Nanobody mutations against an archaeal NusA

The site on this probable transcription termination protein NusA, from a Micrarchaeota archaeon, posed a mixed chemical problem. Aromatic and aliphatic side chains lay among acids, lysines and exposed backbone, so a binder had to cover nonpolar surface without stranding the polar groups beside it.

Target: MTSVISNEELQLINLLEDSTGAKALDVVNNDDGVIFVVTQGELGKAIGKQGVNIQKLKKQFGKPVEMIEFSPELEVFLKNLFKPVAVEEIDSKEENKIVHIKVDAENKGLAIGRNGSKIKKARLLLKRLFNVDDFKIL

Starting nanobody: QVQLVESGGGLVQPGGSLRLSCAASRSISNLLYVGWYRQAPGKERESVASHYSEGIIDYADSVKGRFTISRDNAKNTVYLQMNSLKPEDTAVYYCTTHKLGSFGPSWGQGTQVTVSS

Modelled complex:
């Protein structure tokens, strides 16, 4: 049984909804930035026209903010998680809780993030939502 | 691993109501997501209603105000109450879940809903 929402995470999710109208089911917040996992169909609200809502939140938090649309399908969620970087190949072994992906080689740095900031947050989300133990970008 | 069986579909006149049920083979209390999708002939499968473990509920705009998703964890059953049905609601309705630790969703076989005079 997992409760993926702490009191601090719930406050952030409520702030997102109050600010944008968008519903989120999860959030990762650390010094390097915030990722909201919004429920299906809520991405447009979260970002806002021409990014107005996400830019407002970036100012409020004083750090990067990303919005990722949830999908119950792992492969769809992986593609959402790493947009705009294309996920070219997915090698997953559910029995071993392993997910390895290949991304567009020119954009691998973006998928990893400065000092691994993106891949660290991705690992937390993949563990919480899909119980992935071993995630790598090849 | 979760087996899902939908029931409650059928033929109904416009403006009528149906209640769909989805019986799960295992406890649904630990599922992150349960939902209903539908697929009309010649169209892609689309999400209709979603119920997340945190209590978040979402509906497609086309059914908002007319359809209500609910779950009964004690009976391991998910429901879709469909009111004010329209011919455009005609489709096969599928129950789906996301079990924590699963890499893909589980799907039922579907139940036909037909709305016509």
């Amino acid at each position: 049984m997992t409760s993926v929402i702490s009191n601090e995470e719930l406050q952030l999710i409520n702030l997102l909804e109050d600010s944008t109208g968008a519903k989120a089911l999860d959030v990762v917040n650390n010094d390097d930035g915030v990722i909201f996992v919004v429920t299906q169909g809520e991405l447009g609200k979260a970002i806002g026209k021409q990014g107005v809502n996400i830019q407002k939140l970036k100012k409020q938090f004083g750090k990067p903010v990303e919005m990722i649309e949830f999908s119950p399908e792992l492969e769809v969620f992986l593609k959402n998680l790493f947009k705009p970087v294309a996920v070219e190949e997915i090698d997953s072994k559910e029995e071993n809780k392993i997910v390895h992906i290949k991304v567009d080689a020119e954009n691998k740095g973006l998928a990893i993030g400065r000092n691994g900031s993106k891949i660290k947050k991705a690992r937390l989300l993949l563990k919480r939502l899909f119980n992935v133990d071993d995630f790598k970008i090849l | 691993q979760v087996q899902l069986v939908e029931s409650g579909g059928g033929l109904v006149q416009p403006g009528g109501s149906l209640r769909l049920s989805c019986a799960a083979s295992r406890s649904i209390s630990n599922l992150l997501y349960v939902g209903w999708y539908r697929q009309a002939p010649g169209k892609e499968r689309e999400s209709v209603a979603s119920h997340y473990s945190e209590g978040i509920i979402d509906y497609a705009d086309s059914v908002k105000g007319r359809f209500t998703i609910s779950r009964d964890n004690a009976k391991n059953t998910v429901y879709l109450q469909m009111n004010s049905l329209k011919p455009e609601d005609t489709a096969v309705y599928y129950c789906t879940t996301h079990k924590l630790g699963s890499f893909g969703p589980s799907w039922g076989q579907g139940t036909q809903v037909t709305v016509s005079s």

All structures were predicted, and each effect came from comparing computed interfaces, with nothing measured. Residues were numbered sequentially along each chain, without an antibody scheme. Mutations always refer to the binder. Each variant was built on the reference, the best design up to then, and replaced it only if predicted to bind better.

Variant 1. I56F: predicted binding deteriorated sharply versus the reference. In CDR2, I56 had rested against target K23 and T39. The phenylalanine variant could not be placed reliably, so poor accommodation of the larger ring remained a guess.

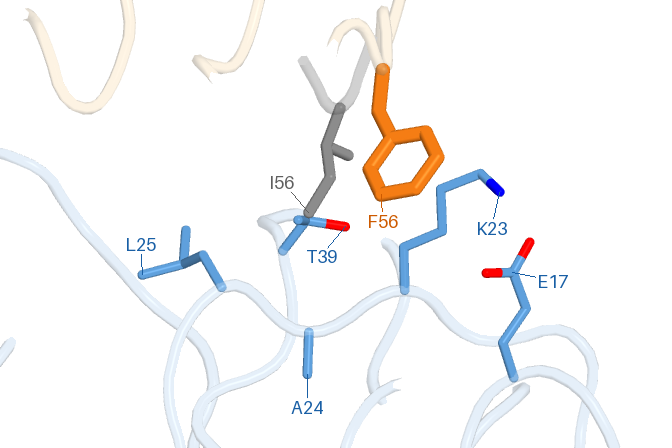
I56F near target K23, L25 and T39, with the old side chain gray, the new one orange and target residues blue. Throughout, dashed lines are the polar contacts of just the one model drawn; the text follows the consensus of the predictions, so the two can differ.

Variant 2. Y33M was tried; modelled binding held steady. This CDR1 position kept its contact with target P72 but gave up a hydrogen bond to Q40. Binder Y52 also lost its bond to the Q40 backbone, and binder H98 left target F70. The tyrosine appeared dispensable, although methionine offered no advantage.

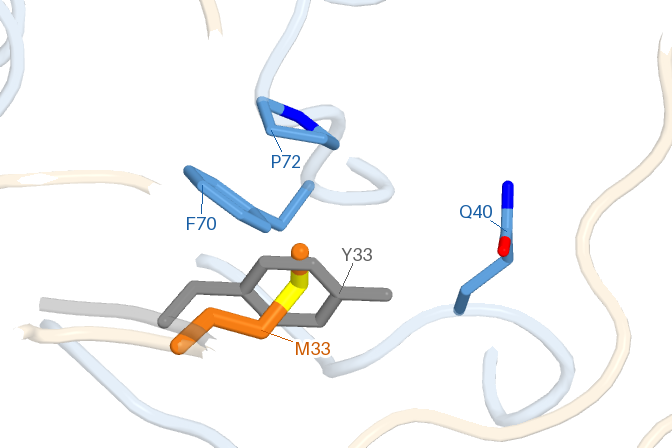
Y33M beside target Q40, F70 and P72.

Variant 3. Following Y52N+I56Y+L100N, predicted binding was greatly reduced. Binder Y52 had covered target L25, T39 and F70 and bonded to the Q40 backbone, while L100 in CDR3 had met target T2 and L129. The asparagines removed nonpolar surface and tyrosine added bulk at 56, but no dependable complex emerged to separate these effects.

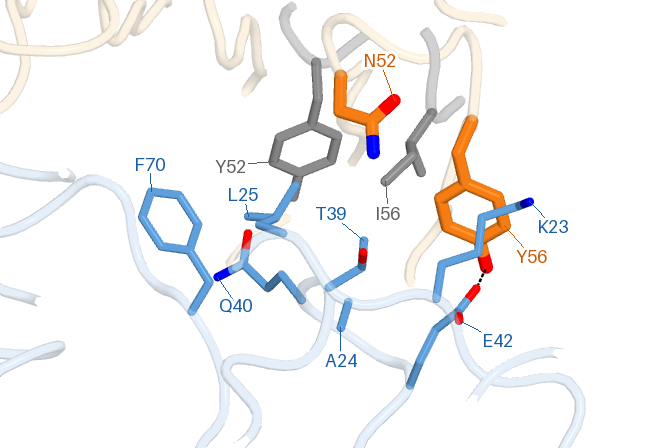
I56Y and Y52N near target K23, L25, T39, Q40 and F70.

Variant 4. The binder was altered by D58T+H98F+F103P, and its predicted grip loosened. D58 in CDR2 had formed a salt bridge with target K23 and a hydrogen bond with T39. In CDR3, H98 had bonded to the backbone of target P72 and L129, and F103 had nestled among target L74, V99 and V132. The new arrangement was uncertain, and no single mutation could be blamed.

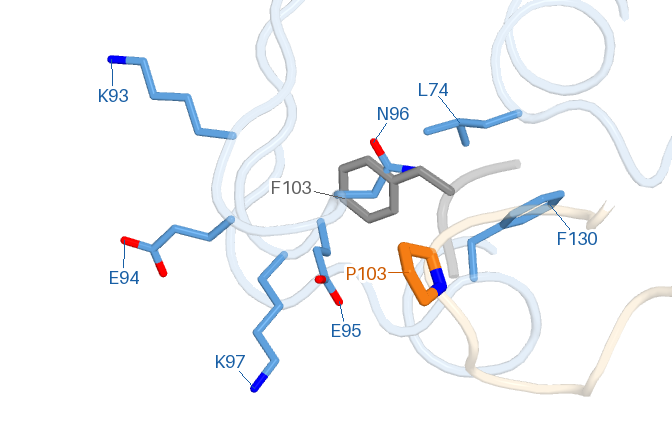
F103P near target L74, E94, N96 and F130.

Variant 5. Y33L: predicted binding improved, making this the reference. Like methionine, leucine kept target P72 and lost the bond to Q40. Binder S53 gained a hydrogen bond to the backbone of target M1, while binder H98 lost its contacts with target F70 and the L129 backbone. A branched side chain may have fitted the proline better, but the contacts did not clearly explain the gain.

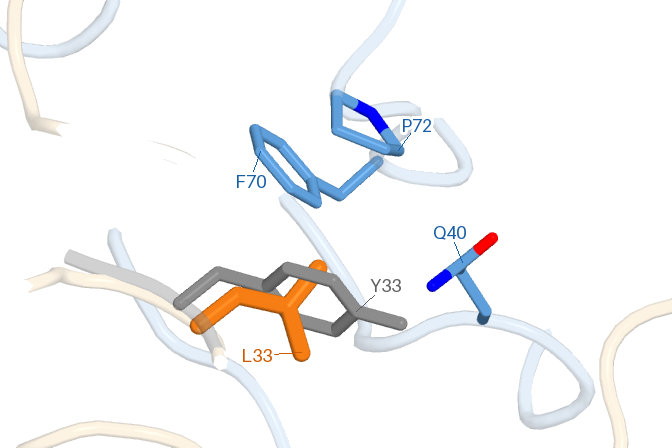
Y33L beside target Q40, F70 and P72.

Variant 6. L32S+L100G+F103Y was tried; modelled binding dropped steeply. Binder L32 had touched target F70, and L100 had touched L129. Shrinking both removed nonpolar surface, while tyrosine brought a hydroxyl to the partly hydrophobic site of F103. Either could have been costly, but the docking was too uncertain to tell.

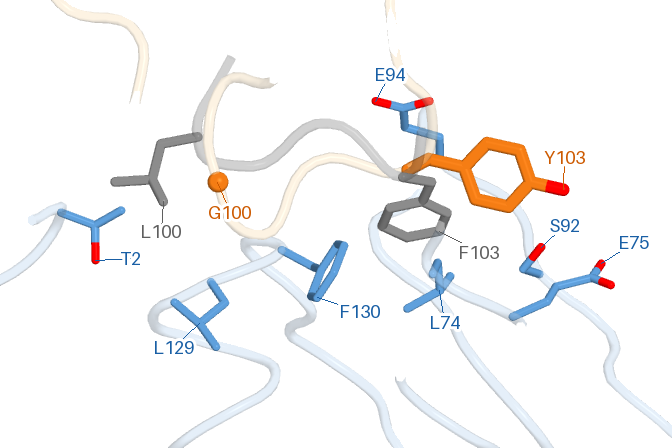
F103Y and L100G, laid onto the earlier design's pose, near target T2, L74, E94 and L129.

Variant 7. Following I56F, now alongside L33, predicted binding was again greatly reduced. The isoleucine had still lain against target K23 and T39, and its replacement again left no trustworthy complex. The CDR1 change had not made the ring acceptable.

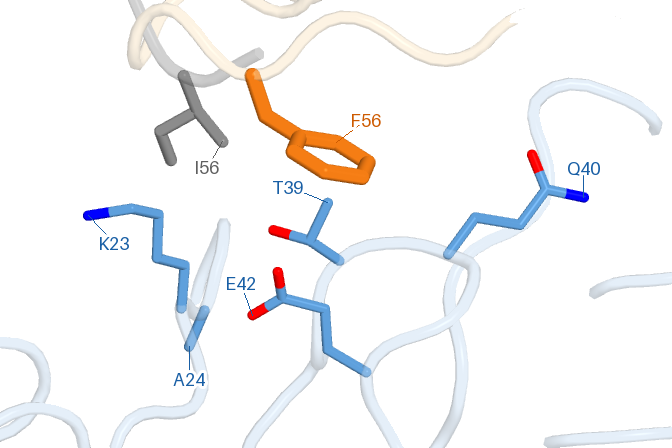
I56F near target K23, T39 and E42.

Variant 8. The binder was altered by L32F, and its predicted grip stayed about the same. The ring kept target F70 and also reached L25, while binder I56 lost touch with target T39. Gain and loss may have cancelled, and L32 was retained.

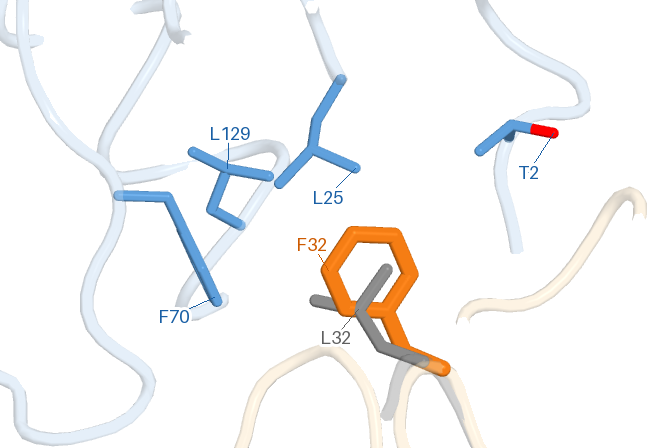
L32F beside target L25 and F70.

Variant 9. S102F: predicted binding deteriorated sharply. This CDR3 serine had only grazed target E94 and F130. A bulky ring may have disturbed the loop next to F103, though no reliable structure was available to show it.

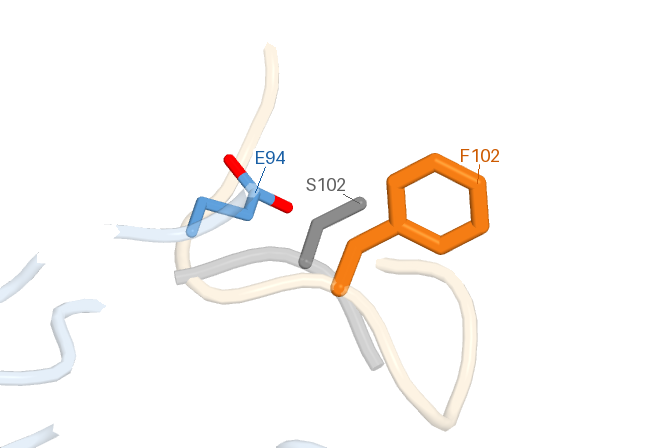
S102F near target E94.

Variant 10. L33Y+Y52F+P105H was tried; modelled binding fell a long way. The mutations undid the CDR1 gain, removed the hydroxyl from Y52, which had been hydrogen bonding with target Q40, and replaced a CDR3 proline lying against target P72 and E73. The binder's placement became uncertain, leaving the individual costs unknown.

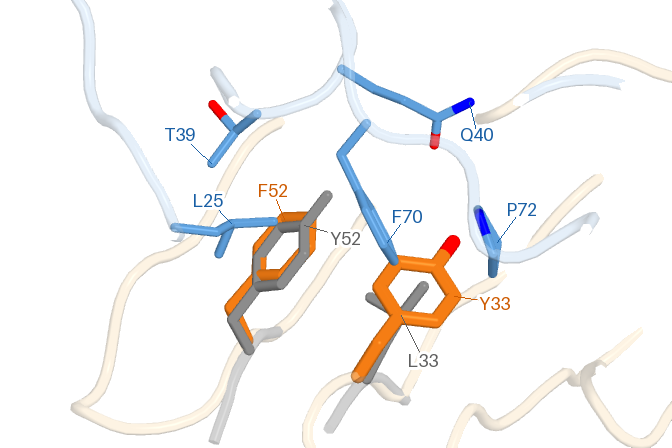
Y52F and L33Y near target L25, T39, Q40, F70 and P72.

Variant 11. Following H98F+F103P+P105A, predicted binding was enhanced, and this became the reference. F98 exchanged histidine's bond to the target P72 backbone for nonpolar contact spanning F70, P72 and F130. A105, which has the amide hydrogen that proline lacks, bonded to the P72 backbone. P103 left the hydrophobic site for target E95 and N96. In the framework, R45 formed a salt bridge with target E73 and W107 settled against it, while binder L32 lost most of its contact with target F70. H98F and F103P had also appeared in variant 4, so the accompanying residues seemed to matter.

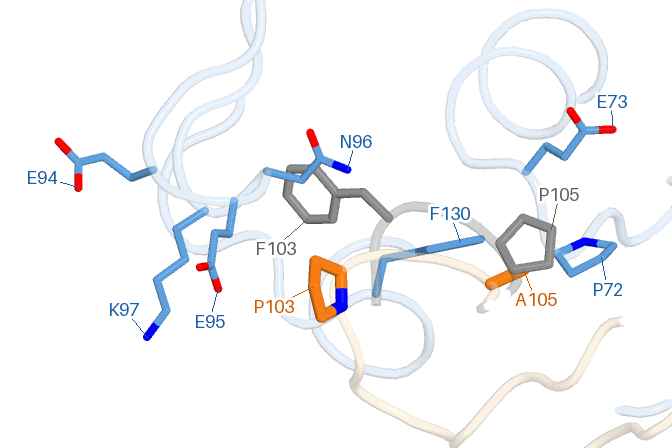
F103P and P105A near target P72, E73, E95 and N96.

Variant 12. The binder was altered by L32M+F98P+G101F, and its predicted grip loosened greatly. L32 had made only marginal contact. Proline removed the ring covering target F70, P72 and F130, and phenylalanine replaced a glycine whose backbone had bonded to that of target L129. Distortion of CDR3 was plausible, but the complex was not resolved with confidence.

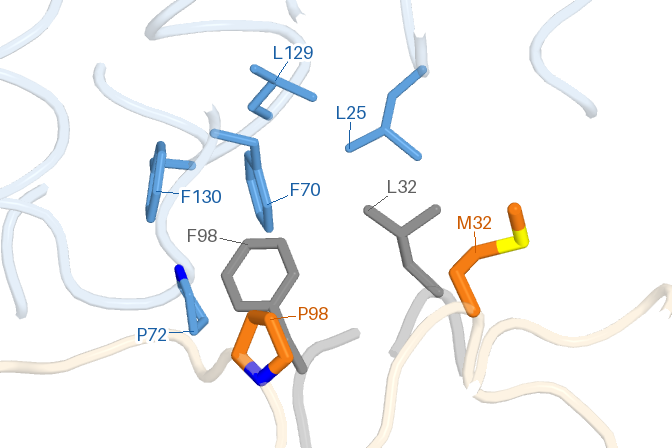
F98P and L32M, laid onto the earlier design's pose, near target L25, F70, P72 and F130.

Variant 13. F98V+S102T+G104Y: predicted binding deteriorated sharply. Valine offered less reach than F98, while the other mutations enlarged CDR3 residues that had only brushed target F130 and nearby residues. Lost coverage or crowding could have been responsible, as no credible binding mode was found.

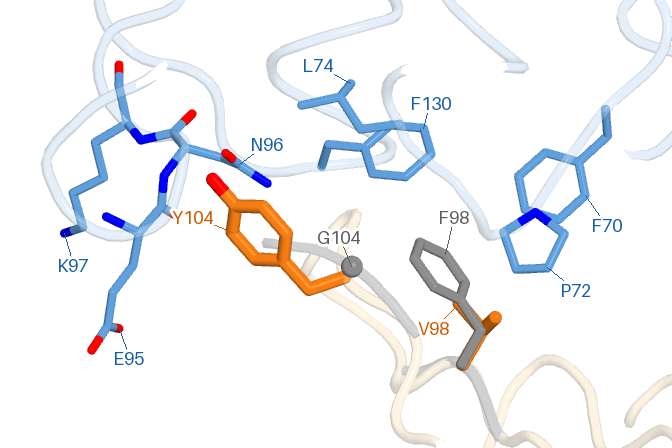
F98V and G104Y, laid onto the earlier design's pose, near target F70, P72, L74 and F130.

Variant 14. L33S+Y52F+S102F was tried; modelled binding dropped steeply. Serine shortened the side chain facing target P72, and Y52F removed the hydroxyl near target Q40. No firm placement resulted. S102F had been very costly alone in variant 9, so this said little about the other mutations.

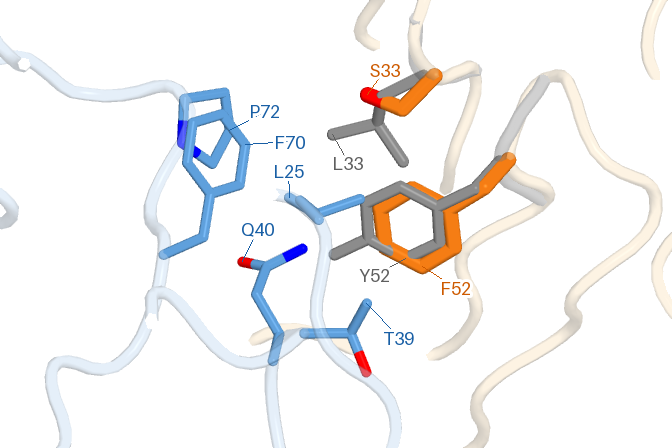
Y52F and L33S, laid onto the earlier design's pose, near target L25, T39, Q40 and P72.

Variant 15. Following P103F, predicted binding was enhanced, giving a new reference. The restored ring traded proline's contacts with target E95 and N96 for L74, V99 and V132, flanked by K93, E94 and K97. Burial of nonpolar surface was the likely benefit, which suggested that variant 11 had gained despite its proline.

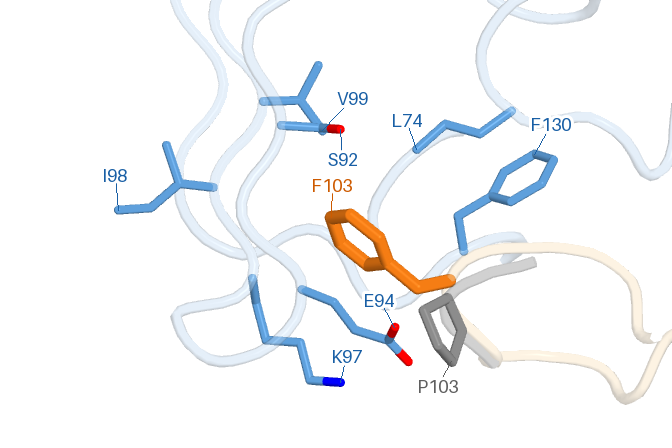
P103F among target L74, E94, K97 and V99.

Variant 16. The binder was altered by I56F+L100R+G104R; its predicted grip tightened, and all three were carried forward. R100 kept target L129, reached I5, bonded to the L25 backbone and formed a salt bridge with D26. R104 paired with target E75 and bonded to S92. F56 met target E42 as well as K23 and T39. Binder F103 gained a backbone bond to target F130, whereas binder Y52 left F70, and binder D58 and A105 lost their bonds to T39 and P72. Since I56F alone had twice been harmful, charge pairing by the arginines was the likelier source of the gain, although neither was isolated.

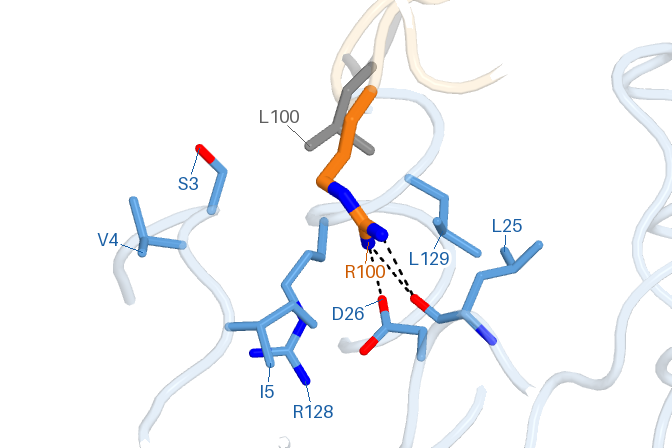
L100R near target I5, L25, D26 and L129.

Variant 17. D58T: predicted binding held steady, and D58 stayed. The aspartate no longer paired with target K23 and sat near the like charge of E42. Threonine removed that charge but only skimmed target T39 and Q40, while binder R104 added a salt bridge to target E94. Neither change brought a clear benefit.

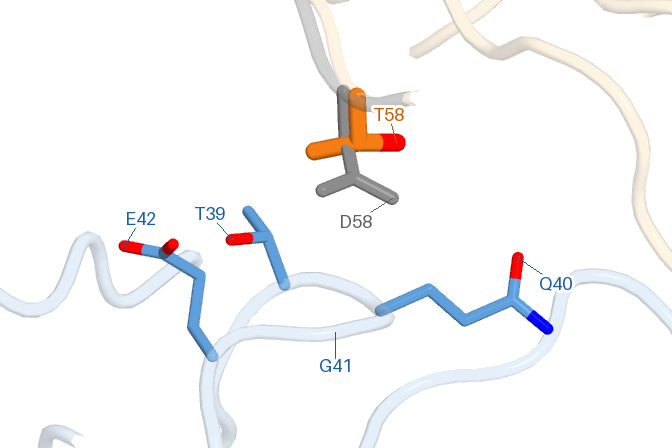
D58T near target T39, Q40 and E42.

Variant 18. F103P was tried; modelled binding dropped steeply. Proline lost the hydrophobic contacts and the bond to the target F130 backbone, making only a backbone hydrogen bond to N96. Binder R104 also lost target E75 and S92. Together with variant 15, this suggested that the ring anchored CDR3 and here also positioned its neighbour.

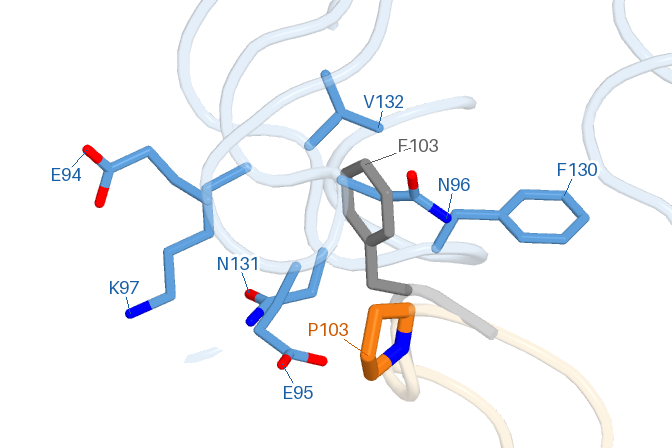
F103P near target E94, N96, F130 and V132.

The best design was variant 16, Y33L+I56F+H98F+L100R+G104R+P105A relative to the start. It was predicted to bind far better than the starting nanobody, through a confidently modelled interface.

Final nanobody: QVQLVESGGGLVQPGGSLRLSCAASRSISNLLLVGWYRQAPGKERESVASHYSEGFIDYADSVKGRFTISRDNAKNTVYLQMNSLKPEDTAVYYCTTFKRGSFRASWGQGTQVTVSS

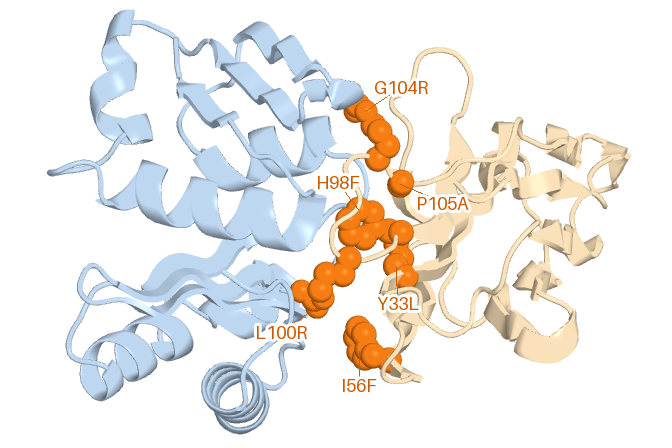
The final complex, with the target pale blue, the binder pale orange and side chains differing from the start as orange spheres.

For this target, the predictions favored a CDR3 with nonpolar anchors and positive charge beside them. The clearest preference was phenylalanine at binder 103, among target L74, V99 and V132. Supported only in combination were phenylalanine at 98 over target F70, P72 and F130, alanine at 105, and arginines at 100 and 104 facing target D26 and E75. Outside CDR3, leucine at 33 suited target P72, Y52 supplied both a ring for L25 and T39 and hydrogen bonding to Q40, and framework R45 and W107 engaged E73. Positions 32 and 58 tolerated the single mutations tried. The predictions argued against proline at 103, phenylalanine at 102 and phenylalanine introduced alone at 56, and, less certainly, against replacing Y52 or G101 or shrinking F98.